Substitutions in a minibinder against a Delepquintavirus DUF3310 protein

The target was the DUF3310 domain-containing protein from Delepquintavirus.

Target sequence: MSLDSSTTGQVIDPDGVDHPKHYNVHPSGVETIEVIRHLPYDLGAAFKYVVRWREKDGKKDLHKALWYLEDLKKHKFLVYPSHYAGRVFLLVTSHQNTAADADEADFYRAVLGYMHGGKRNVEQMIEAVKKLIDKA

Starting binder sequence: MNFLAQAHNPDLSPGQRARIARLLLRFLDTELDIVGAEVQIDNLEDALEEGEPGDPEARRRRIATLRSEIRRLEAIRRSYRARMLAAAA

Backbone model:
């Protein structure tokens, strides 16, 4: 029942980065890269840190996610809305919603809204991560 | 209920798994349509609040149409969920 790879674009020495772990593989066999490849870099990084924070670096991962979301807010990226990407997103995240933290669920819903062109959704993502940090 | 897991549940027949998988794709597409409609409503509401140029009554009519569409989609979503539950029984 392993639940459970990637810091995009980096090779980092052993002092700074763990090797890819099984937490990058969803129990359904769908890897988080299947979601991340459809997202702008900043959002993909934030998503990765929110998915893994309980399993790896805890609150430090949440602060990393927040940094990327603030960068996303500042530097507008092209959003490519796609039903395929939305399906993959829902498949990857739906298992975690059954017993998931409400603020983490809010984060996932906000990402989905962003993928549909929602103007409020980056702020909604930031607020959800801040709430996770506050109770972590 | 984790319907993705049920689509792979070895305790179900191959026919049951296939039916759940098909229903799950339709359920997910319905959810995406609801999200899209909600986003359009949010963006229209922001335009009204900010006084953007254009016809505010057309925006209000569009919001009403989208809300009606969401009610229809929510009923469809409930139906797919119920059918997946029945298929997994």
């Amino acid at each position: 029942m392993s639940l459970d790879s990637s810091t995009t674009g980096q090779v980092i020495d052993p002092d700074g980065v763990d090797h890819p772990k099984h937490y990058n593989v969803h129990p359904s066999g769908v890897e988080t890269i299947e979601v991340i490849r459809h997202l702008p870099y900043d959002l993909g990084a934030a998503f990765k840190y929110v998915v893994r924070w309980r399993e790896k670096d805890g609150k430090k991962d949440l602060h990393k996610a927040l940094w990327y979301l603030e960068d996303l807010k500042k530097h507008k990226f092209l959003v490519y809305p796609s039903h395929y990407a939305g399906r993959v997103f829902l498949l990857v995240t739906s298992h975690q919603n059954t017993a998931a933290d409400a603020d983490e669920a809010d984060f996932y819903r906000a990402v989905l809204g962003y993928m549909h062109g929602g103007k409020r959704n980056v702020e909604q993502m930031i607020e959800a991560v801040k709430k996770l940090i506050d109770k972590a | 209920m984790n319907f993705l897991a049920q689509a792979h549940n070895p305790d179900l027949s191959p026919g049951q798994r296939a039916r759940i998988a098909r229903l799950l794709l339709r359920f997910l597409d319905t959810e995406l349509d609801i999200v899209g409609a909600e986003v359009q409503i949010d963006n229209l509401e922001d335009a009204l609040e900010e006084g953007e140029p254009g016809d505010p009554e057309a925006r209000r009519r569009r919001i009403a149409t989208l809300r009606s569409e969401i009610r229809r989609l929510e009923a469809i979503r409930r139906s797919y969920r119920a059918r997946m539950l029945a298929a997994a029984a």

All structures and outcomes described here were computational predictions, and none was measured in a laboratory.

The first design applied p.Arg19Glu/p.Asp42Glu to the starting binder. Arg19 had no stable target contact, while Asp42, on the binder's second helix, lay against target Arg120 and formed a salt bridge with it. Predicted affinity was essentially unchanged, and the starting binder remained the incumbent. Glu19 made no lasting contact, and the longer Glu42 left Arg120 and only grazed target Gln124. This bridge therefore appeared dispensable, at least in this combination.

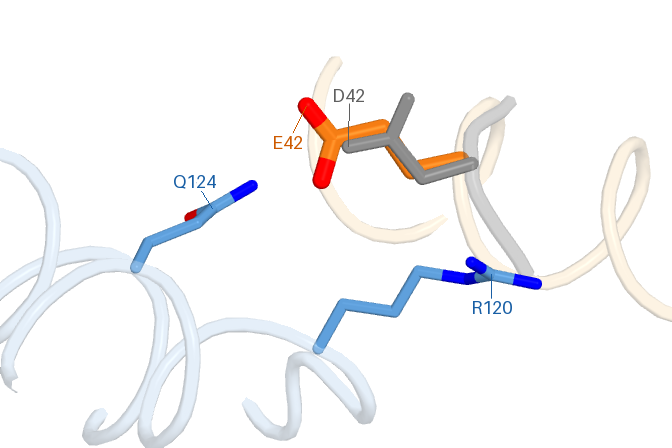
Binder p.Asp42Glu near target Arg120 and Gln124, with the old side chain gray, the new one orange and target residues blue. Throughout, dashed lines are the polar contacts of just the one model drawn; a bond that most other predictions lack is treated as absent in the text.

Design 2, p.Asp33His/p.Asp42Glu, again replaced the binder's Asp42, together with an aspartate that brushed target His83. Predicted affinity was lower. His33 had no persistent partner, and Glu42 hydrogen-bonded to target Gln124 in place of pairing with Arg120. Since Glu42 had been tolerated before, His33 was the likelier cause, although the accompanying substitutions differed.

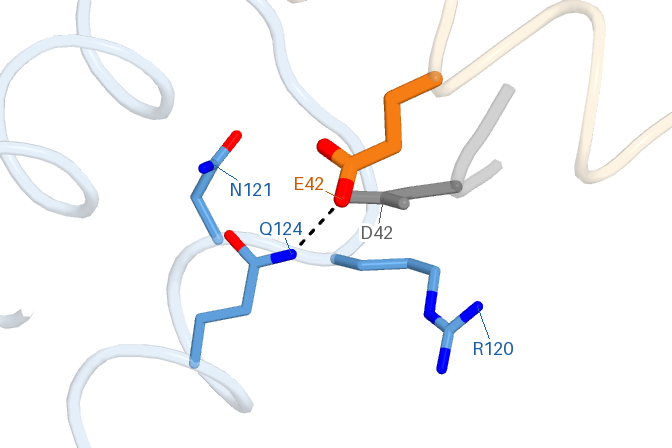
Binder p.Asp42Glu with target Arg120, Asn121 and Gln124.

In design 3, p.Leu28Phe/p.Glu69Arg altered a second-helix leucine resting on target Leu90 and Leu91 and a third-helix glutamate without regular target contact. Predicted affinity increased, making this the incumbent. Phe28 met the same leucines, while Arg69 stayed clear of the target. The broader aromatic ring probably covered the hydrophobic patch more fully, though its contribution was not isolated.

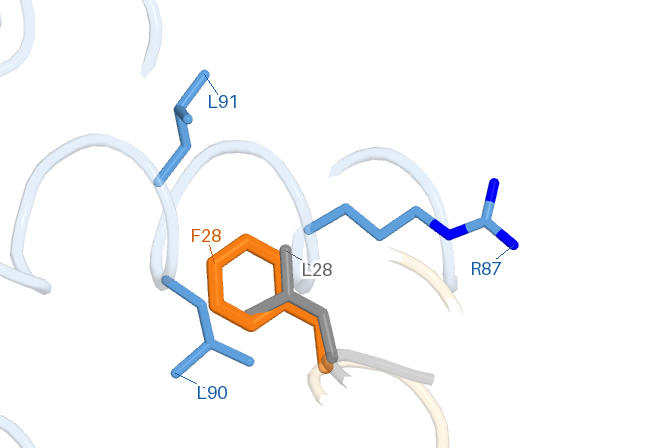
Binder p.Leu28Phe with target Arg87, Leu90 and Leu91.

Design 4 carried p.Phe28Pro/p.Asn43Asp. Phe28 had covered the target's leucine pair, and Asn43 had lain against target Lys119 and hydrogen-bonded to its backbone. Predicted affinity fell sharply, and the binder could not be placed reliably. Proline may have distorted the helix as well as removing the ring, and aspartate lacks asparagine's hydrogen-bond donor, so either could have been responsible.

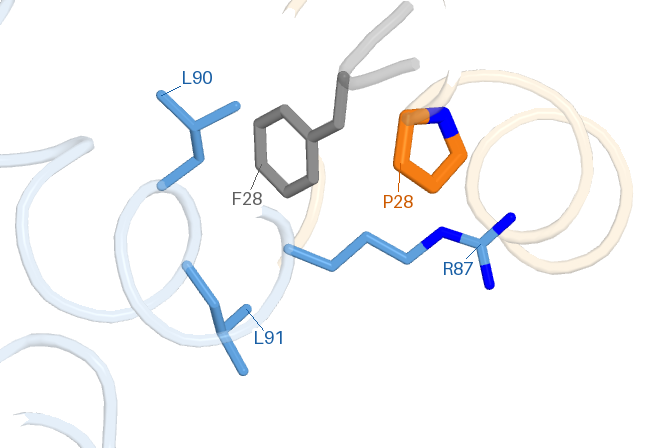
Binder p.Phe28Pro laid onto the earlier design's pose, with target Arg87, Leu90 and Leu91.

The substitutions p.Phe28Leu/p.Asp42Asn in design 5 removed the ring from the target's leucines and the charge opposite target Arg120. They were expected to reduce affinity. Leu28 reached target Arg87, Leu90 and Leu91, and binder Asp29 gained a hydrogen bond to target His83. However, Asn42 lost Arg120, as did binder Glu45, while binder Leu4 and Leu32 parted from target Ser28 and Leu112, respectively. Both a smaller hydrophobic surface and weaker charge pairing may have contributed.

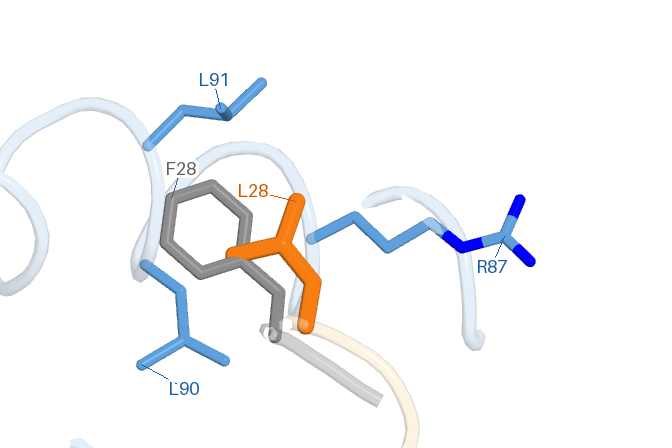
Binder p.Phe28Leu with target Arg87, Leu90 and Leu91.

Design 6, p.Phe28Leu/p.Glu38Asp, repeated the reversion over the target's leucines and shortened a glutamate that formed a salt bridge with target Arg109. Predicted affinity decreased. Leu28 again met target Arg87, Leu90 and Leu91, but Asp38 had no stable partner, and binder Glu31 also lost its bridge to Arg109. Aspartate preserved the charge but presumably lacked the reach.

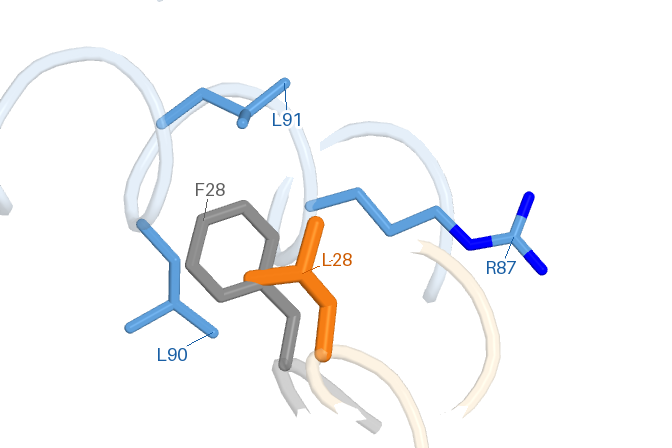
Binder p.Phe28Leu beside target Arg87, Leu90 and Leu91.

With p.Phe28Tyr/p.Glu45Val, design 7 added a hydroxyl to the ring on target Leu90 and Leu91 and replaced an acid paired with target Arg120. Predicted affinity was lower than the incumbent's. Tyr28 kept both leucines and hydrogen-bonded to target Ser94, but Val45 only skimmed Arg120, the binder shifted, and its Leu4 left target Ser28. The new hydrogen bond apparently did not offset the lost salt bridge and altered seating.

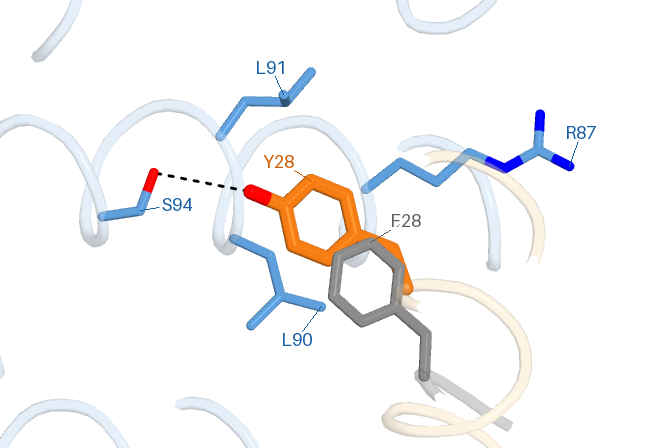
Binder p.Phe28Tyr with target Arg87, Leu90, Leu91 and Ser94.

Design 8 introduced p.Leu4Ala/p.Val35Ile. Leu4, in the binder's first helix, had contacted target Ser28 and Leu91, and Val35, in the second, had sat against target Arg109, Leu112 and His116. The pair was expected to enhance affinity and became the incumbent. Ile35 kept valine's partners, Ala4 only lightly met target Leu91 and Ser94, and binder Asn2 and Phe28 gained contact with target Thr98 and Arg87, respectively. Isoleucine's extra carbon may have filled its site better, or the smaller Ala4 may have let the binder settle.

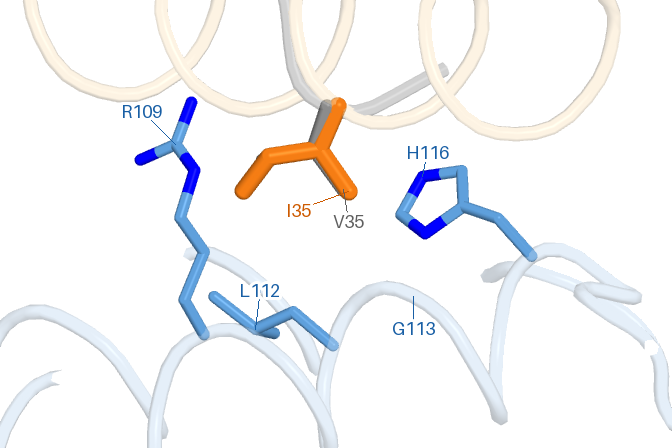
Binder p.Val35Ile with target Arg109, Leu112, Gly113 and His116.

In design 9, p.Ile35Val/p.Asp42Gly shortened the side chain against target Arg109, Leu112 and His116 and removed the one bridging to Arg120. Predicted affinity declined. Val35 retained target Leu112 and His116 but not Arg109, and Gly42 had no lasting contact. Binder Glu45 lost its bridge to target Arg120, and binder Asn2 left target Thr98. Looser packing and glycine's poor helix propensity were both plausible causes.

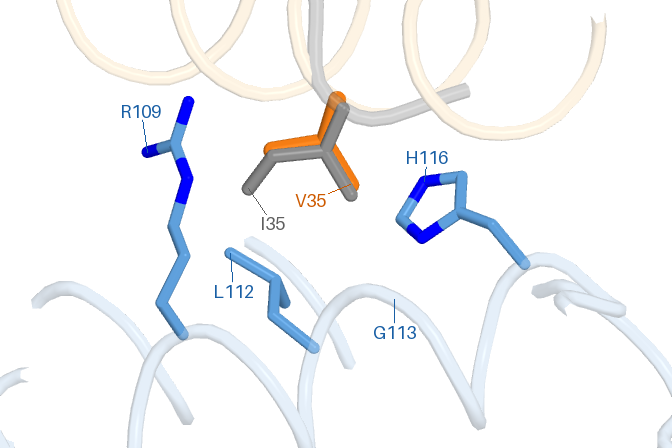
Binder p.Ile35Val with target Arg109, Leu112, Gly113 and His116.

Design 10, p.Ile35Ala/p.Asp42Ser, changed the same two residues, which faced the target's Leu112 region and Arg120. Predicted affinity was far lower. Ala35 met only target Leu112, Ser42 found no partner, and the binder moved. Its Glu31 and Glu38 lost target Arg109, and its Leu32 lost Leu112, despite new hydrogen bonds from binder Asn2 to target His95 and from the Leu32 backbone to target His116. Bulk at position 35 probably helped to seat the neighbouring side chains.

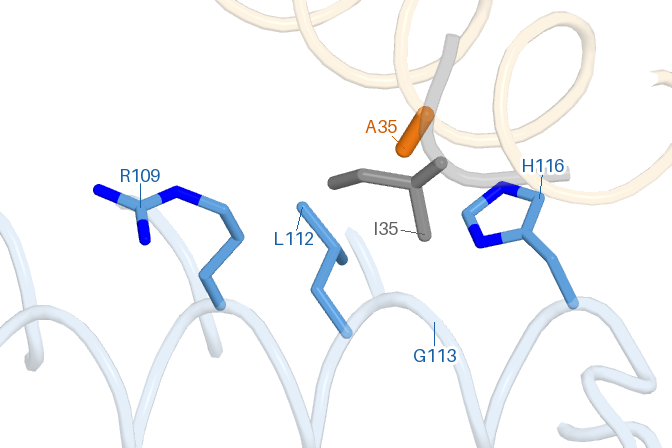
Binder p.Ile35Ala with target Arg109, Leu112, Gly113 and His116.

The substitutions in design 11 were p.His8Lys/p.Phe28Leu. His8, in the binder's first helix, had no consistent target contact, whereas Phe28 lay across target Arg87, Leu90 and Leu91. A large decrease in predicted affinity followed. Lys8 made no stable contact, Leu28 kept only the leucines, and binder Asn2, Leu32 and Ile35 lost target Thr98, Leu112 and Arg109, respectively. This again suggested a preference for phenylalanine, although the contacts did not fully explain the size of the drop.

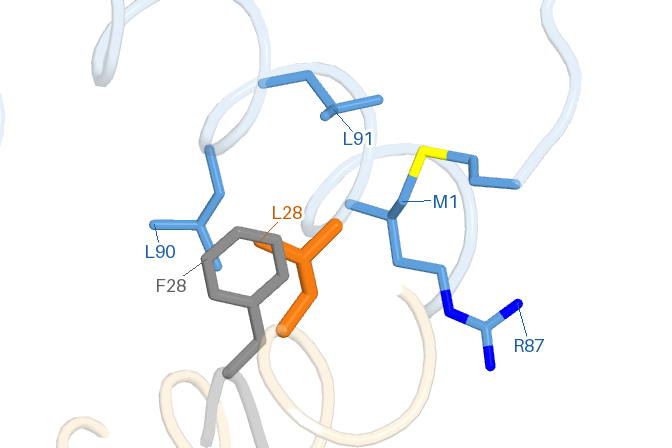
Binder p.Phe28Leu with target Met1, Arg87, Leu90 and Leu91.

Design 12 combined p.Phe28Tyr/p.Glu31His, altering that ring and a glutamate that touched target Leu90 and formed a salt bridge with Arg109. These substitutions were expected to reduce affinity. Tyr28 preserved the ring's contacts, while His31 kept Leu90 but lost the bridge. Binder Arg77 no longer sat near the similarly charged target Arg109, but any relief was apparently outweighed by the missing acid or the added hydroxyl.

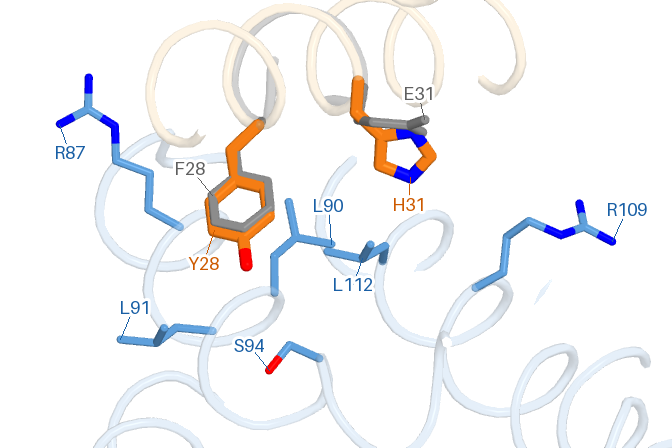
Binder p.Phe28Tyr/p.Glu31His with target Arg87, Leu90, Leu91, Ser94, Arg109 and Leu112.

In design 13, p.Ala7Ile/p.Val39Ala replaced a first-helix alanine without stable target contact and a second-helix valine pressed against target Gly113, His116, Gly117 and Gly118. Predicted affinity was higher, and this design became the incumbent. Ile7 stayed off the target, and Ala39 just grazed target Gly113, Gly118 and Asn121. Binder Asn2 lost target Thr98, and binder Ile35 lost target His116. The contacts did not explain the gain, but alanine may have eased crowding against the glycine-rich backbone or stabilized the binder's helix.

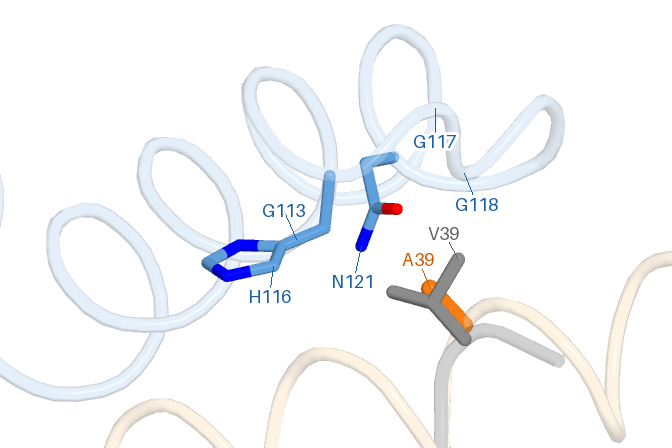
Binder p.Val39Ala with target Gly113, His116, Gly117, Gly118 and Asn121.

Design 14, p.Ile35Val/p.Glu38Arg, trimmed the side chain on target Arg109 and Leu112 and reversed the charge of a glutamate paired with Arg109. Predicted affinity dropped steeply. Val35 met target Leu112 and His116, Arg38 had no steady partner, and binder Glu31 and Arg77 both lost their proximity to target Arg109. Because valine had cost less in design 9, repulsion between Arg38 and the target's arginine probably added to the loss.

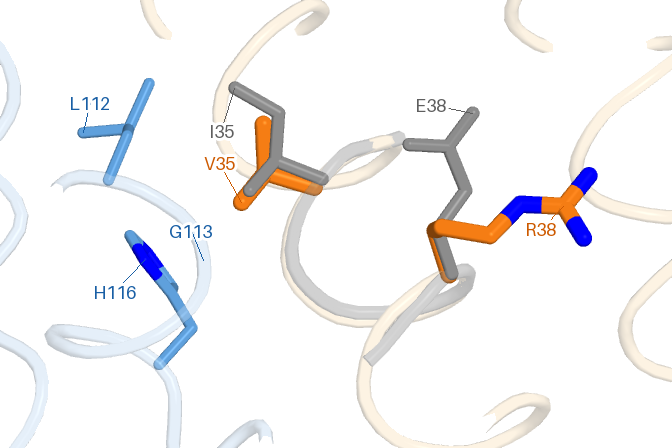
Binder p.Ile35Val/p.Glu38Arg near target Leu112, Gly113 and His116, with the old binder laid onto the new pose.

Design 15 carried p.Leu25Ala/p.Leu32Val. On the binder's second helix, Leu25 had leaned on target Arg87, and Leu32 had nestled among target His83, Gly86, Leu90, Leu112 and His116. Predicted affinity decreased. Ala25 still touched Arg87, but Val32 kept only His83, Gly86 and His116. Valine was probably too short to reach the target's leucines, leaving hydrophobic surface uncovered.

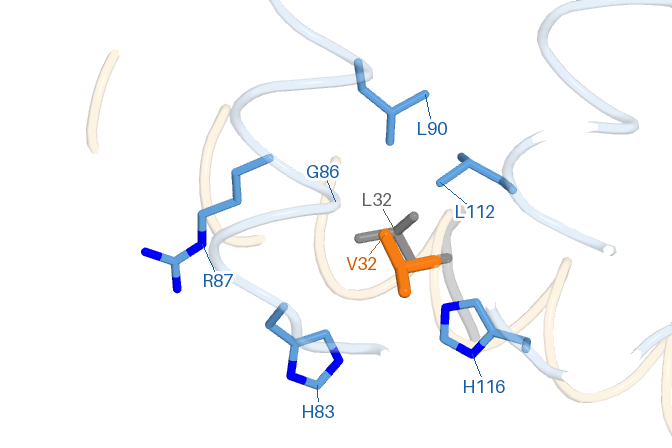
Binder p.Leu32Val with target His83, Gly86, Arg87, Leu90, Leu112 and His116.

With p.Leu32Glu/p.Asn43Thr, design 16 replaced the leucine in that pocket and the asparagine hydrogen-bonded to the backbone of target Gly117 and Lys119. Predicted affinity was much lower, and no dependable binding arrangement emerged. Burying a carboxylate between the target's leucines would likely have been costly, and threonine may have been too short to preserve the backbone bonds.

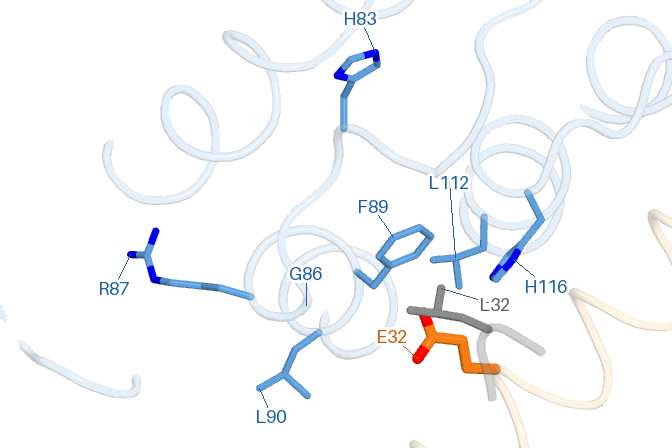
Binder p.Leu32Glu with target His83, Gly86, Arg87, Phe89, Leu90, Leu112 and His116.

In design 17, p.Asn2His/p.Phe28Asn changed a loop residue hydrogen-bonded to the backbone of target Ser94 and the ring over target Arg87, Leu90 and Leu91. The pair was expected to reduce affinity greatly. His2 rested on target Thr98, and Asn28 retained only Leu90. Binder Leu32 took up contact with target Arg87 as binder Leu25 lost it, and both Leu32 and binder Asp29 left target His83. A small polar amide was probably a poor cover for the hydrophobic patch.

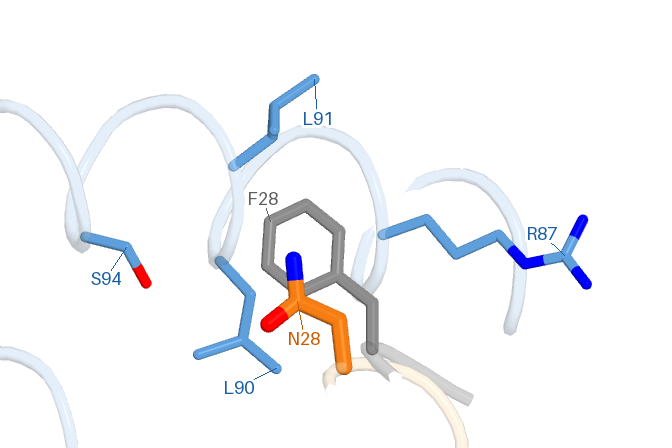
Binder p.Phe28Asn with target Arg87, Leu90, Leu91 and Ser94.

Design 18, p.Asn2Asp/p.Ala39Leu, placed a charge on the residue bonded to the backbone of target Ser94 and enlarged the alanine skimming target Gly113, Gly118 and Asn121. Predicted affinity fell by a wide margin, and the binder's placement became uncertain. Leucine was probably too large for a site so near the target's backbone, consistent with design 13, though Asp2 may also have contributed.

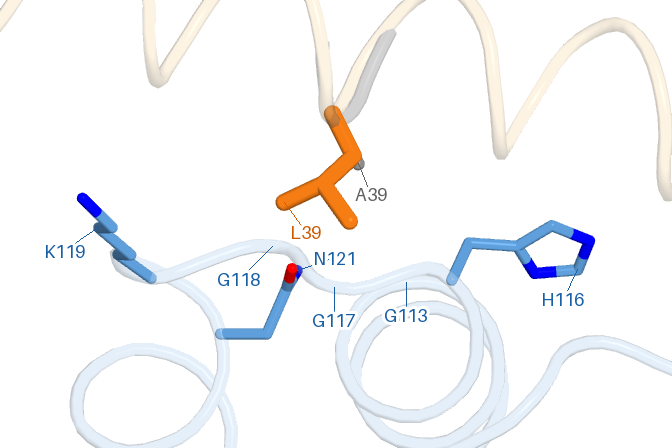
Binder p.Ala39Leu laid onto the earlier design's pose, with target Gly113, His116, Gly117, Gly118, Lys119 and Asn121.

Design 13 was thus the best overall, carrying p.Leu4Ala/p.Ala7Ile/p.Leu28Phe/p.Val35Ile/p.Val39Ala/p.Glu69Arg. Its interface was modelled with confidence, and its predicted affinity was far higher than that of the starting binder.

Final binder sequence: MNFAAQIHNPDLSPGQRARIARLLLRFFDTELDIIGAEAQIDNLEDALEEGEPGDPEARRRRIATLRSRIRRLEAIRRSYRARMLAAAA

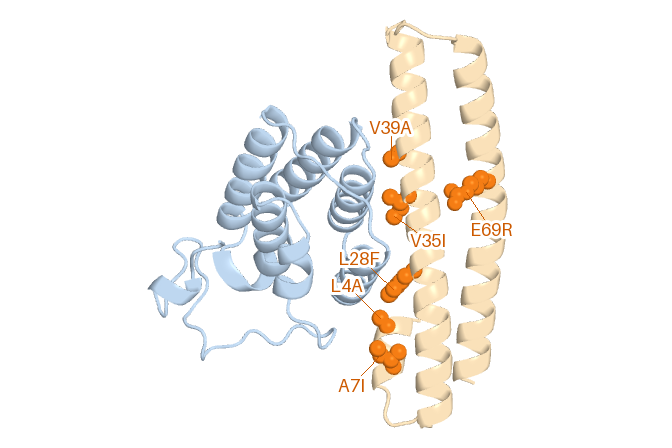
The final complex, with the target pale blue, the binder pale orange and side chains that differ from the start as orange spheres.

Although substitutions were always tested in pairs, the predictions favored an interface carried by the binder's second helix. At its hydrophobic centre they preferred phenylalanine at 28 over target Leu90 and Leu91, leucine at 32 reaching target Leu90 and Leu112, and isoleucine at 35 against target Arg109 and Leu112. Position 39, facing the target's glycines, did best with a small side chain. Around this centre, they favored glutamates at 31 and 38 for target Arg109 and acids at 42, 45 and 46 for target Arg120, although the bridge from 42 could be lost without cost in one design. The best design also kept Asp29 against target Arg87, Asp33 against target His83, and asparagines at 2 and 43 bonded to the target's backbone. The features to avoid, by these predictions, were smaller, polar or charged residues in the hydrophobic centre, proline in the contact helix, bulk at 39, and shortened, neutral or positive replacements for the acids facing the target's arginines.